Biochemist: Our starting design is a 69-residue minibinder against a thioesterase from Gammaproteobacteria.

Target: MYPYIKLIATLFRAKNSPQMNLDEKSVLNCRAGLTDIDVFVELNNARHLTYMEFGRWDFAQRTGLLSLMRKNKWAFAVGGASVRYRRRIAFWKKFTVTTQVICHDGRWFYFLQETHIKDKVCSSALIKAAFTSKQGLVPATEVLAAYGKTTPNFDVPDWVNAWIDAESQRPWP

Starting binder: HREVLDEYSFIDEGLKVDKEIVREDGEIITYIIETNENGEKIRAVIDQDGILDVWFQGDTEPFRIRRSQ

This is the structural model for those sequences.
């Protein structure tokens, strides 16, 4: 069961939250509910990614990317993810999702997202994502040009380049 | 499988969900949502393909969200 009301609430709260620059890290406050847990009474691995999705929508709203998507009739698609799970999130625990854009490769944006309980990391993910239109993928460079605000220089970190290279060597999509 | 409710049915995520409308075939869910802070109305429609259309108060066109795959 997809938590649609949580998504709608995330968008509304983000609309009424302080706006932020594209190079900043957003923080979304969350709580693990009954529909999120597995047989071990903890947030299942797929739900970590669901809350990270909410984090990206919060980020997009607060940075003005969502407004740009509405104007241009762009959608948002995930092309891949690398996830590390370090700590469990038990039922009813409050946790946060942090979201930041760390780079782009000219076509794809790369988000670094983490879940935390207090100051302890529970999961982390590199999320490869792009905007799309009816004509297909909208390159990150075109999105940034349309964004129009001062944007930081997104140098690609070596470890992200290594991941991109490893992904390009997969024999099959 | 859900009925139309004529009265305030629940509060979730700090939102007062006034109505949850499910069509007979179960394919369209409509929410009318009032925020607790300033009474702003949000209308949301989710179709059978998981496409979410959201109207914030004053919107003439919805913002359309497709769930991440």
């Amino acid at each position: 069961m997809y938590p649609y009301i949580k998504l709608i609430a995330t968008l509304f709260r983000a609309k009424n939250s302080p706006q932020m620059n594209l190079d900043e890290k957003s923080v979304l406050n969350c709580r693990a509910g009954l529909t999120d847990i597995d047989v071990f009474v903890e947030l299942n691995n797929a739900r970590h990614l669901t809350y990270m999705e909410f984090g990206r929508w919060d980020f997009a709203q607060r940075t003005g990317l969502l407004s740009l998507m509405r104007k241009n009739k762009w959608a948002f698609a995930v092309g891949g993810a690398s996830v590390r799970y370090r700590r469990r999130i038990a039922f009813w625990k409050k946790f946060t999702v942090t979201t930041q854009v760390i780079c782009h490769d000219g076509r794809w944006f790369y988000f670094l997202q983490e879940t935390h309980i207090k100051d302890k990391v529970c999961s982390s993910a590199l999320i490869k994502a792009a905007f799309t239109s009816k004509q297909g993928l909208v390159p990150a460079t075109e999105v940034l040009a349309a964004y129009g605000k001062t944007t930081p220089n997104f140098d690609v970190p070596d470890w992200v380049n290594a991941w991109i290279d490893a992904e390009s060597q997969r024999p099959w999509p | 499988h859900r009925e139309v409710l004529d009265e305030y049915s629940f509060i979730d995520e700090g939102l007062k969900v006034d109505k949850e409308i499910v069509r007979e075939d179960g394919e369209i869910i409509t929410y009318i949502i009032e925020t607790n802070e300033n009474g702003e109305k949000i209308r949301a429609v989710i179709d059978q393909d998981g496409i979410l259309d959201v109207w914030f108060q004053g919107d003439t066109e919805p913002f359309r969200i497709r769930r991440s795959q």

How does it sit?

Structural biologist: Its strands lie against the target's N-terminal helix, covering Tyr4, Ile5, Ile8 and Phe12, and reach the target's Trp57 and Leu66. Binder Glu13 and Asp59 form salt bridges with target Arg13 and Arg70. All structures and outcomes here are computed predictions, untested by experiment. From now on, residues are the binder's unless we say target.

Biochemist: Leu15 touches target Ala9, and Arg67 target Tyr2 and Tyr4. Is p.Leu15Met with p.Arg67Gln at least as good as the start?

Structural biologist: No, it is predicted to fall short. No reliable pose emerges to explain why, and the start remains the running best.

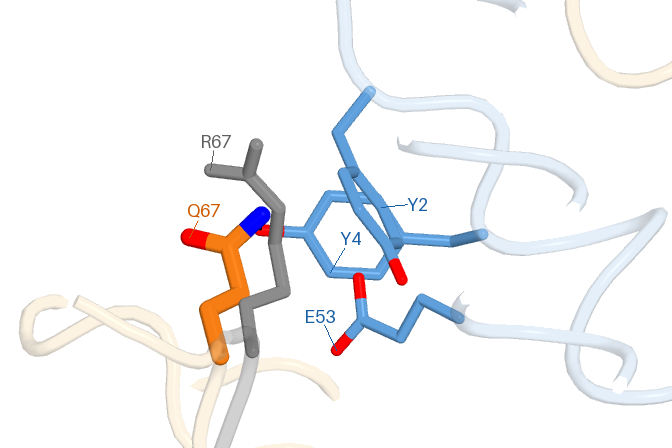
Binder p.Arg67Gln, with the old side chain gray, the new one orange, and target Tyr2, Tyr4 and Glu53 blue. In every panel, a dashed line is a polar contact in that particular model; the text counts only contacts that most of the models share.

Biochemist: Asp12 rests on target Ile5, and Leu15 on target Ala9. Does p.Asp12His with p.Leu15Phe help or hurt?

Structural biologist: It helps in the model, so both carry forward. His12 touches target Ile5 and Leu34, while Phe15 spans target Ala9, Phe12 and Arg13. The pose shifts, bringing Ile32 and Glu34 onto the helix. Broader aromatic coverage may contribute, but neither mutation is isolated.

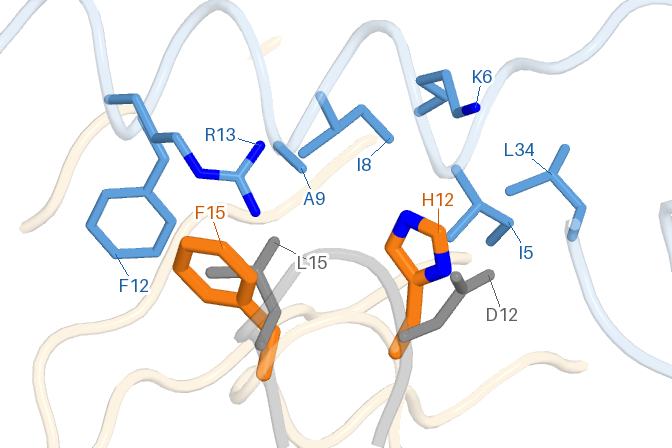
Binder p.Asp12His and p.Leu15Phe with target Ile5, Ala9, Phe12, Arg13 and Leu34.

Biochemist: Ile65 contacts target Leu7 and Trp57. Should the p.Ile65Leu mutant bind worse than the running best?

Structural biologist: Yes, weaker binding is predicted. Leucine retains only target Trp57, suggesting that isoleucine's shape fits better.

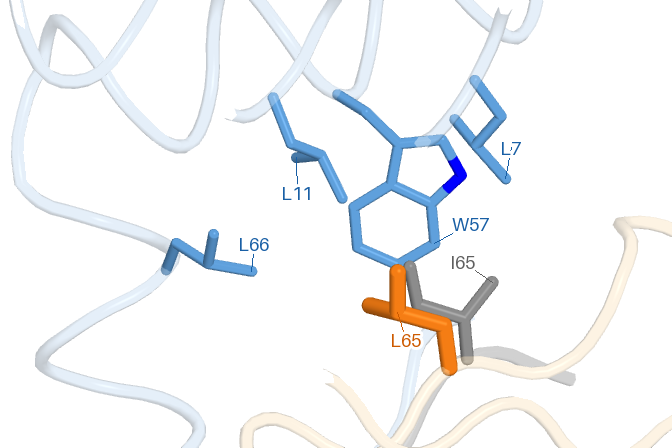
Binder p.Ile65Leu with target Leu7, Leu11, Trp57 and Leu66.

Biochemist: Phe56 lies against target Leu11, Lys15, Gln61 and Leu66, while Pro62 grazes target Arg70. Should I expect a boost from p.Phe56Trp with p.Pro62Gln?

Structural biologist: No, expect a steep decline. Tryptophan may be too bulky, or the loop may need proline, but without a dependable pose these are guesses.

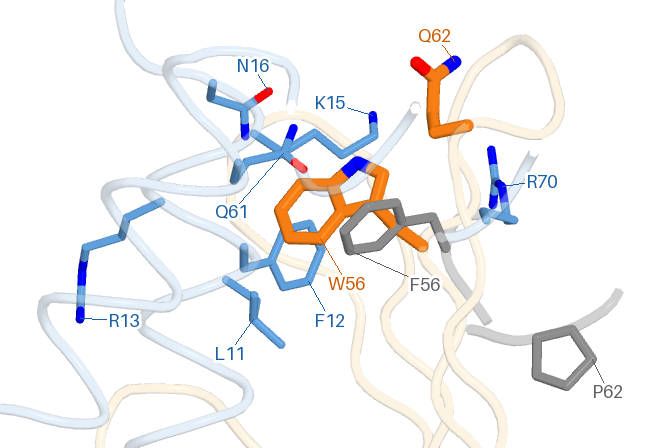
Binder p.Phe56Trp and p.Pro62Gln laid onto the earlier pose, with target Leu11, Lys15, Gln61 and Arg70.

Biochemist: Arg67 now touches only target Tyr2. Is binding impaired by p.Arg67Pro?

Structural biologist: Not at all; predicted binding is enhanced, and proline stays. It meets target Tyr2 and Tyr4, and Phe63 gains target Trp57 and Met69. Proline's ring plausibly suits the tyrosine faces while stiffening the loop.

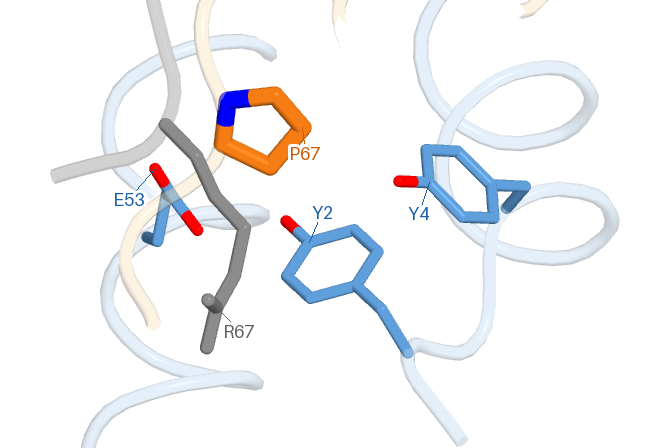
Binder p.Arg67Pro with target Tyr2, Tyr4 and Glu53.

Biochemist: Glu34 contacts target Ile8 and Ala9, hydrogen-bonding to the latter's backbone. Phe56 contacts target Leu11 and Lys15. Does p.Glu34Trp with p.Phe56Asp at least match the running best?

Structural biologist: No, it falls far short in the prediction. Trp34 reaches target Ile5, Ile8 and Phe12. Asp56 forms a salt bridge with target Lys15 but leaves target Leu11, and Ile32 and Ala44 lose target Ile8. Either mutation could be disrupting hydrophobic packing.

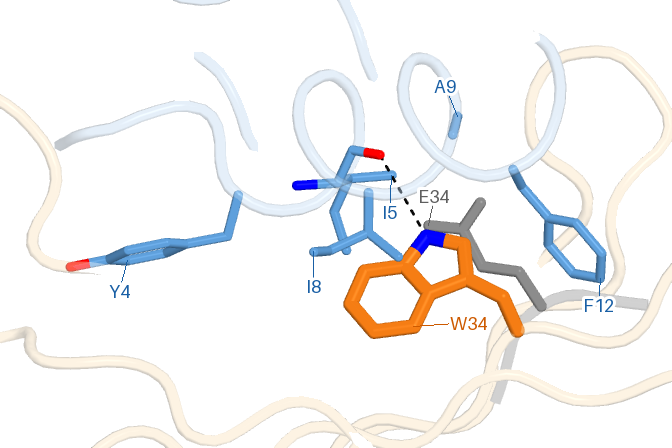
Binder p.Glu34Trp with target Ile5, Ile8, Ala9 and Phe12.

Biochemist: Phe10 sits on target Ile5, and Ile65 on target Trp57. Does p.Phe10His with p.Ile65Val help or hurt?

Structural biologist: It is predicted to hurt badly. The mutant cannot be placed reliably, so contacts offer no explanation.

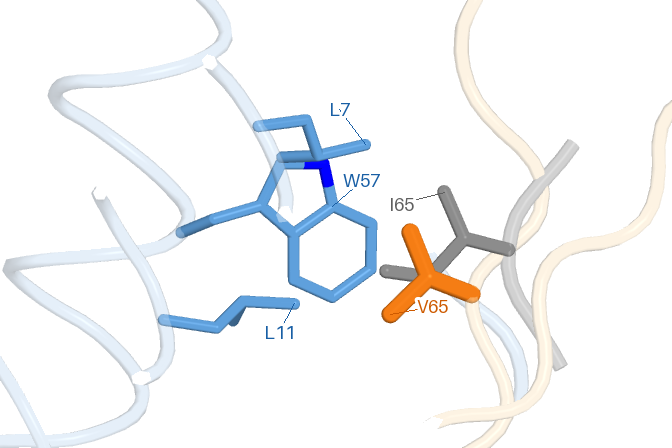
Binder p.Ile65Val with target Leu7, Leu11 and Trp57.

Biochemist: Glu34 still meets target Ile8 and Ala9. Should p.Glu34Met weaken binding?

Structural biologist: No, better binding is expected, and it joins the running best. Methionine gives up the backbone hydrogen bond but adds target Phe12, while Glu40 gains a salt bridge to target Lys15. A flexible, nonpolar chain probably suits this greasy patch better than a charge.

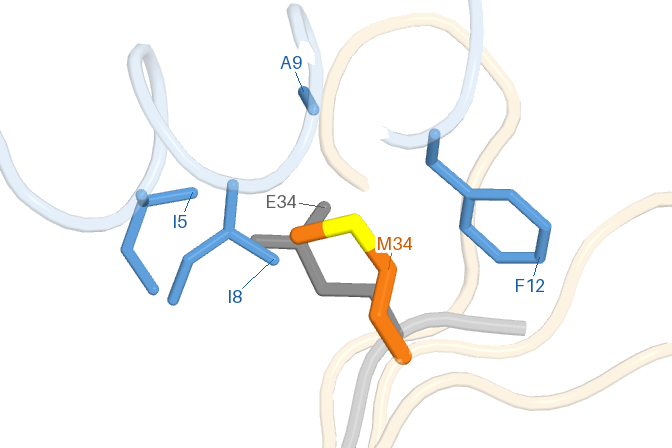
Binder p.Glu34Met with target Ile8, Ala9 and Phe12.

Biochemist: Asp59 pairs with target Arg70, and Ser68 hydrogen-bonds to target Glu53. Should p.Asp59Glu with p.Ser68Leu boost binding?

Structural biologist: No, expect little change, so neither is kept. Glu59 touches target Arg70 without the salt bridge, and Leu68 retains only the backbone hydrogen bond. The lost interactions may be minor, or offset by new packing elsewhere.

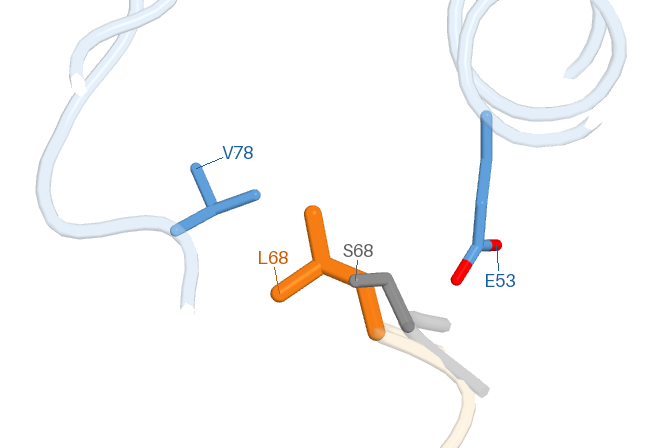
Binder p.Ser68Leu with target Glu53 and Val78.

Biochemist: Ile32 leans on target Ile5 and Ile8. Is binding impaired by p.Ile32Val?

Structural biologist: No, it is preserved in the model. Valine makes the same contacts, so the extra carbon seems dispensable, though the running best keeps isoleucine.

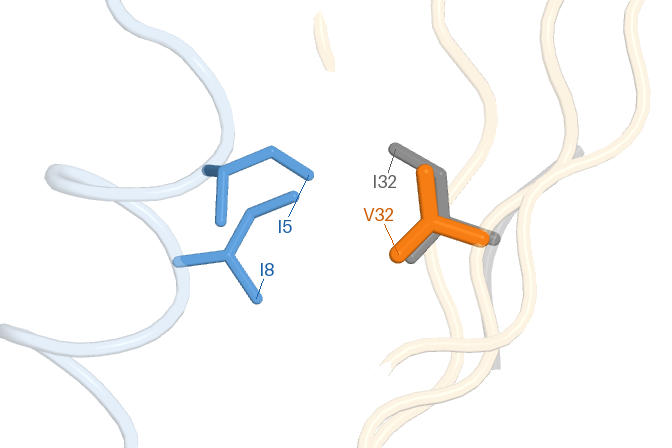
Binder p.Ile32Val with target Ile5 and Ile8.

Biochemist: Ala44 touches target Ile8. I need something as good as the running best; does p.Ala44Ile clear that bar?

Structural biologist: No, it is predicted to miss by a wide margin. Ile44 still touches target Ile8, but Ile32 loses that contact, Met34 loses target Phe12, and Glu40 loses its salt bridge. The added bulk probably displaces its neighbours.

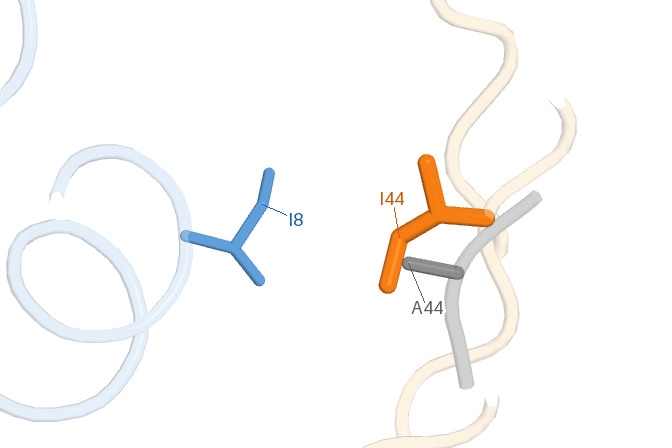
Binder p.Ala44Ile with target Ile8.

Biochemist: Leu52 covers target Tyr4, Leu7 and Ile8; Phe63 covers target Trp57, Leu66, Met69 and Arg70. Does p.Leu52Ala with p.Phe63Pro help or hurt?

Structural biologist: It hurts predicted binding severely, leaving no trustworthy pose. Alanine removes hydrophobic surface and proline may distort the strand, so either could be responsible.

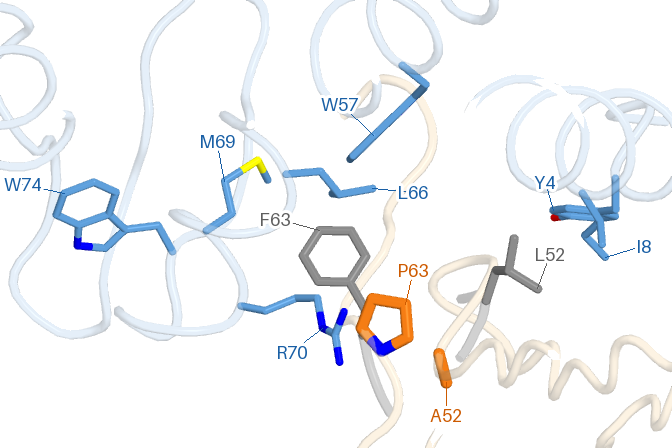
Binder p.Leu52Ala and p.Phe63Pro with target Tyr4, Ile8, Trp57, Leu66, Met69 and Arg70.

Biochemist: Glu13 holds target Arg13 through a salt bridge and a backbone hydrogen bond. Should the p.Glu13Tyr mutant bind worse?

Structural biologist: Yes, the model puts it below the running best. The hydrogen bond survives, so losing the charge pair is the likely cost.

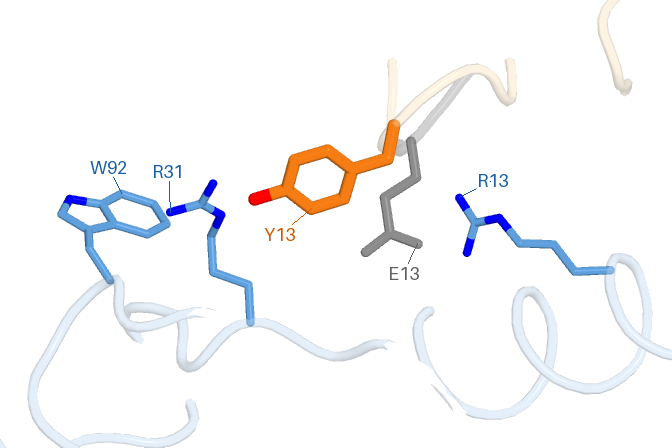
Binder p.Glu13Tyr with target Arg13, Arg31 and Trp92.

Biochemist: Glu40 touches target Phe12, pairs with target Lys15 and hydrogen-bonds to target Asn16. Should I expect a boost from p.Glu40Asn?

Structural biologist: No, expect about the same binding, and Glu40 stays. Asparagine merely brushes target Phe12, suggesting that those polar contacts add little, perhaps because water competes for them.

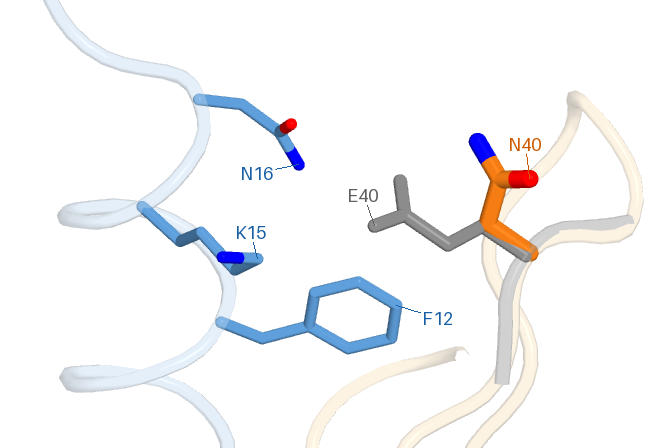
Binder p.Glu40Asn with target Phe12, Lys15 and Asn16.

Biochemist: Phe10 meets target Ile5, and Phe63 target Trp57, Leu66, Met69 and Arg70. Is binding impaired by p.Phe10Glu with p.Phe63Val?

Structural biologist: Not at all; it is predicted to improve, and both carry forward. Glu10 makes no lasting contact, and Val63 keeps target Leu66 and Arg70. Phe56 gains target Gln61, while Asp59 and Glu61 settle against target Arg70. Valine may let that loop approach, but the credit cannot be divided.

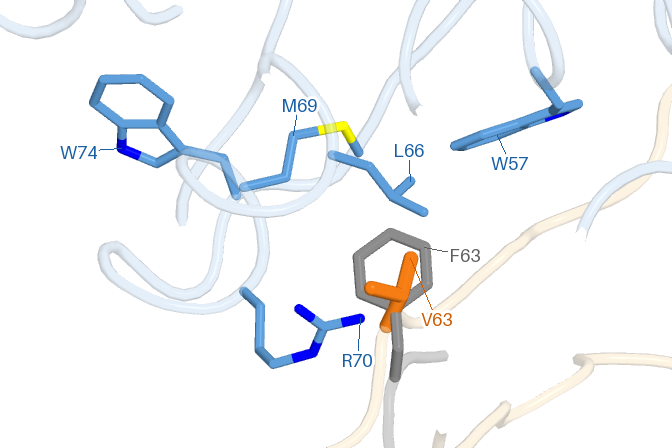
Binder p.Phe63Val with target Trp57, Leu66, Met69 and Arg70.

Biochemist: Met34 covers target Ile8, Ala9 and Phe12, and Asp59 pairs with target Arg70. Does p.Met34Tyr with p.Asp59Gly measure up to the running best?

Structural biologist: No, its computed binding is far worse. Tyr34 adds target Ile5, including a bond to its backbone, but Ile32 loses target Ile8 and Gly59 has no stable contact. Trp34 accompanies the same Ile32 loss, hinting at crowding, though neither aromatic appears alone.

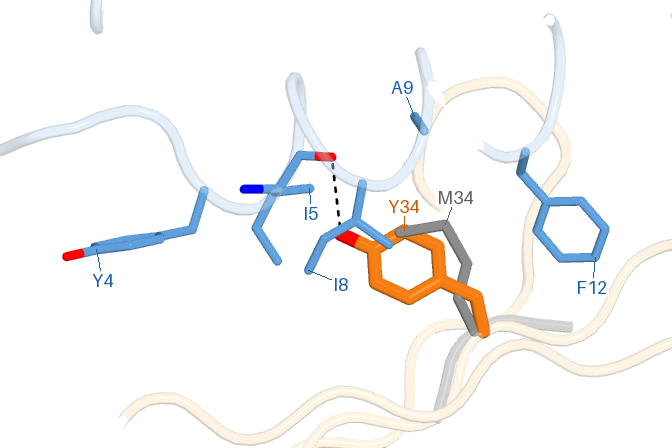
Binder p.Met34Tyr with target Ile5, Ile8, Ala9 and Phe12.

Biochemist: With Met34 on that same patch and Pro67 on target Tyr2 and Tyr4, do the reversions p.Met34Glu and p.Pro67Arg together help or hurt?

Structural biologist: They hurt greatly in the prediction. Glu34 disengages and Arg67 only skims target Tyr4. Tyr31, Ile33 and Thr35 resume their starting contacts, suggesting that the strand slips back toward its original arrangement.

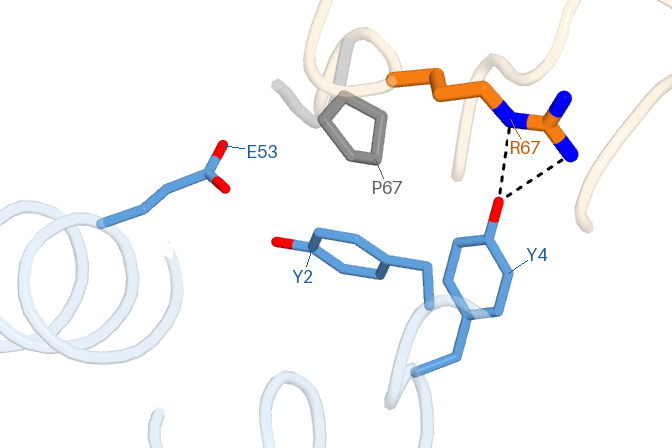
Binder p.Pro67Arg with target Tyr2, Tyr4 and Glu53.

Biochemist: His12 rests on target Ile5. Should the p.His12Asn mutant bind worse?

Structural biologist: No, it is expected to bind about equally, so His12 remains. Asparagine keeps that contact, and Glu13 gains target Lys6 and Ala9. A ring seems unnecessary here.

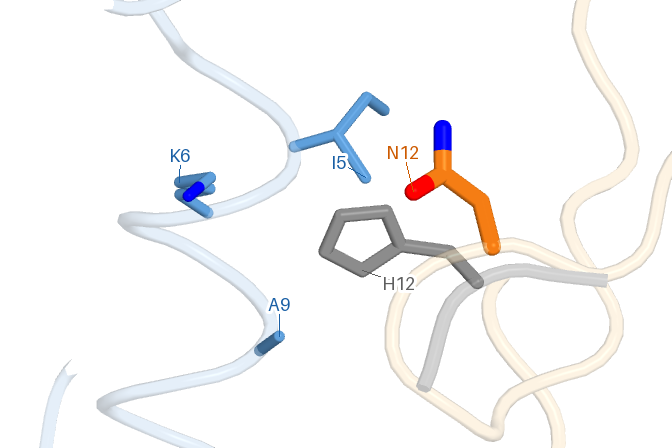
Binder p.His12Asn with target Ile5, Lys6 and Ala9.

Biochemist: Which design is best overall?

Structural biologist: The one carrying p.Phe10Glu, p.Asp12His, p.Leu15Phe, p.Glu34Met, p.Phe63Val and p.Arg67Pro. It is predicted to bind far better than the start, with a confidently modelled interface.

Final binder: HREVLDEYSEIHEGFKVDKEIVREDGEIITYIIMTNENGEKIRAVIDQDGILDVWFQGDTEPVRIRPSQ

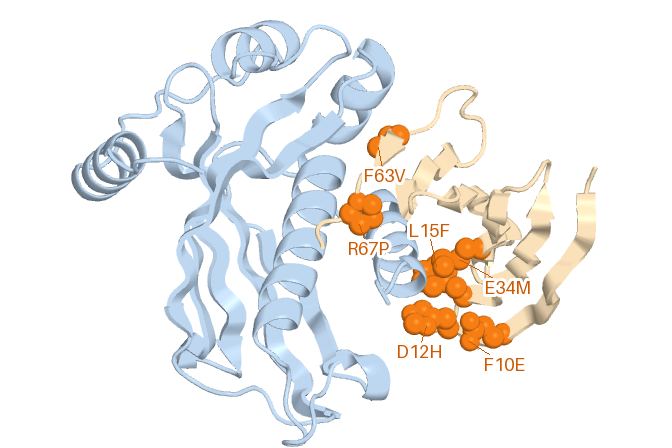
The final complex, with the target pale blue, the binder pale orange, and side chains that differ from the start as orange spheres.

Biochemist: So what does this target want?

Structural biologist: The predictions favor closely fitted nonpolar coverage of its first helix: Phe15 and flexible Met34 over target Ala9 and Phe12, isoleucine or valine at 32, and small Ala44 and Leu52 against target Ile8. Pro67 suits the target's tyrosines, while Phe56, Val63 and Ile65 extend the surface toward target Trp57 and Leu66. Among polar contacts, they favor keeping acidic Glu13 beside target Arg13, whereas positions 12, 40 and 68 tolerate some change.

They disfavor bulk at 44 and leucine at 65. On the weaker evidence of paired mutations, they also discourage large aromatics at 34, replacing Phe56, trimming Leu52 and putting proline in the strand at 63.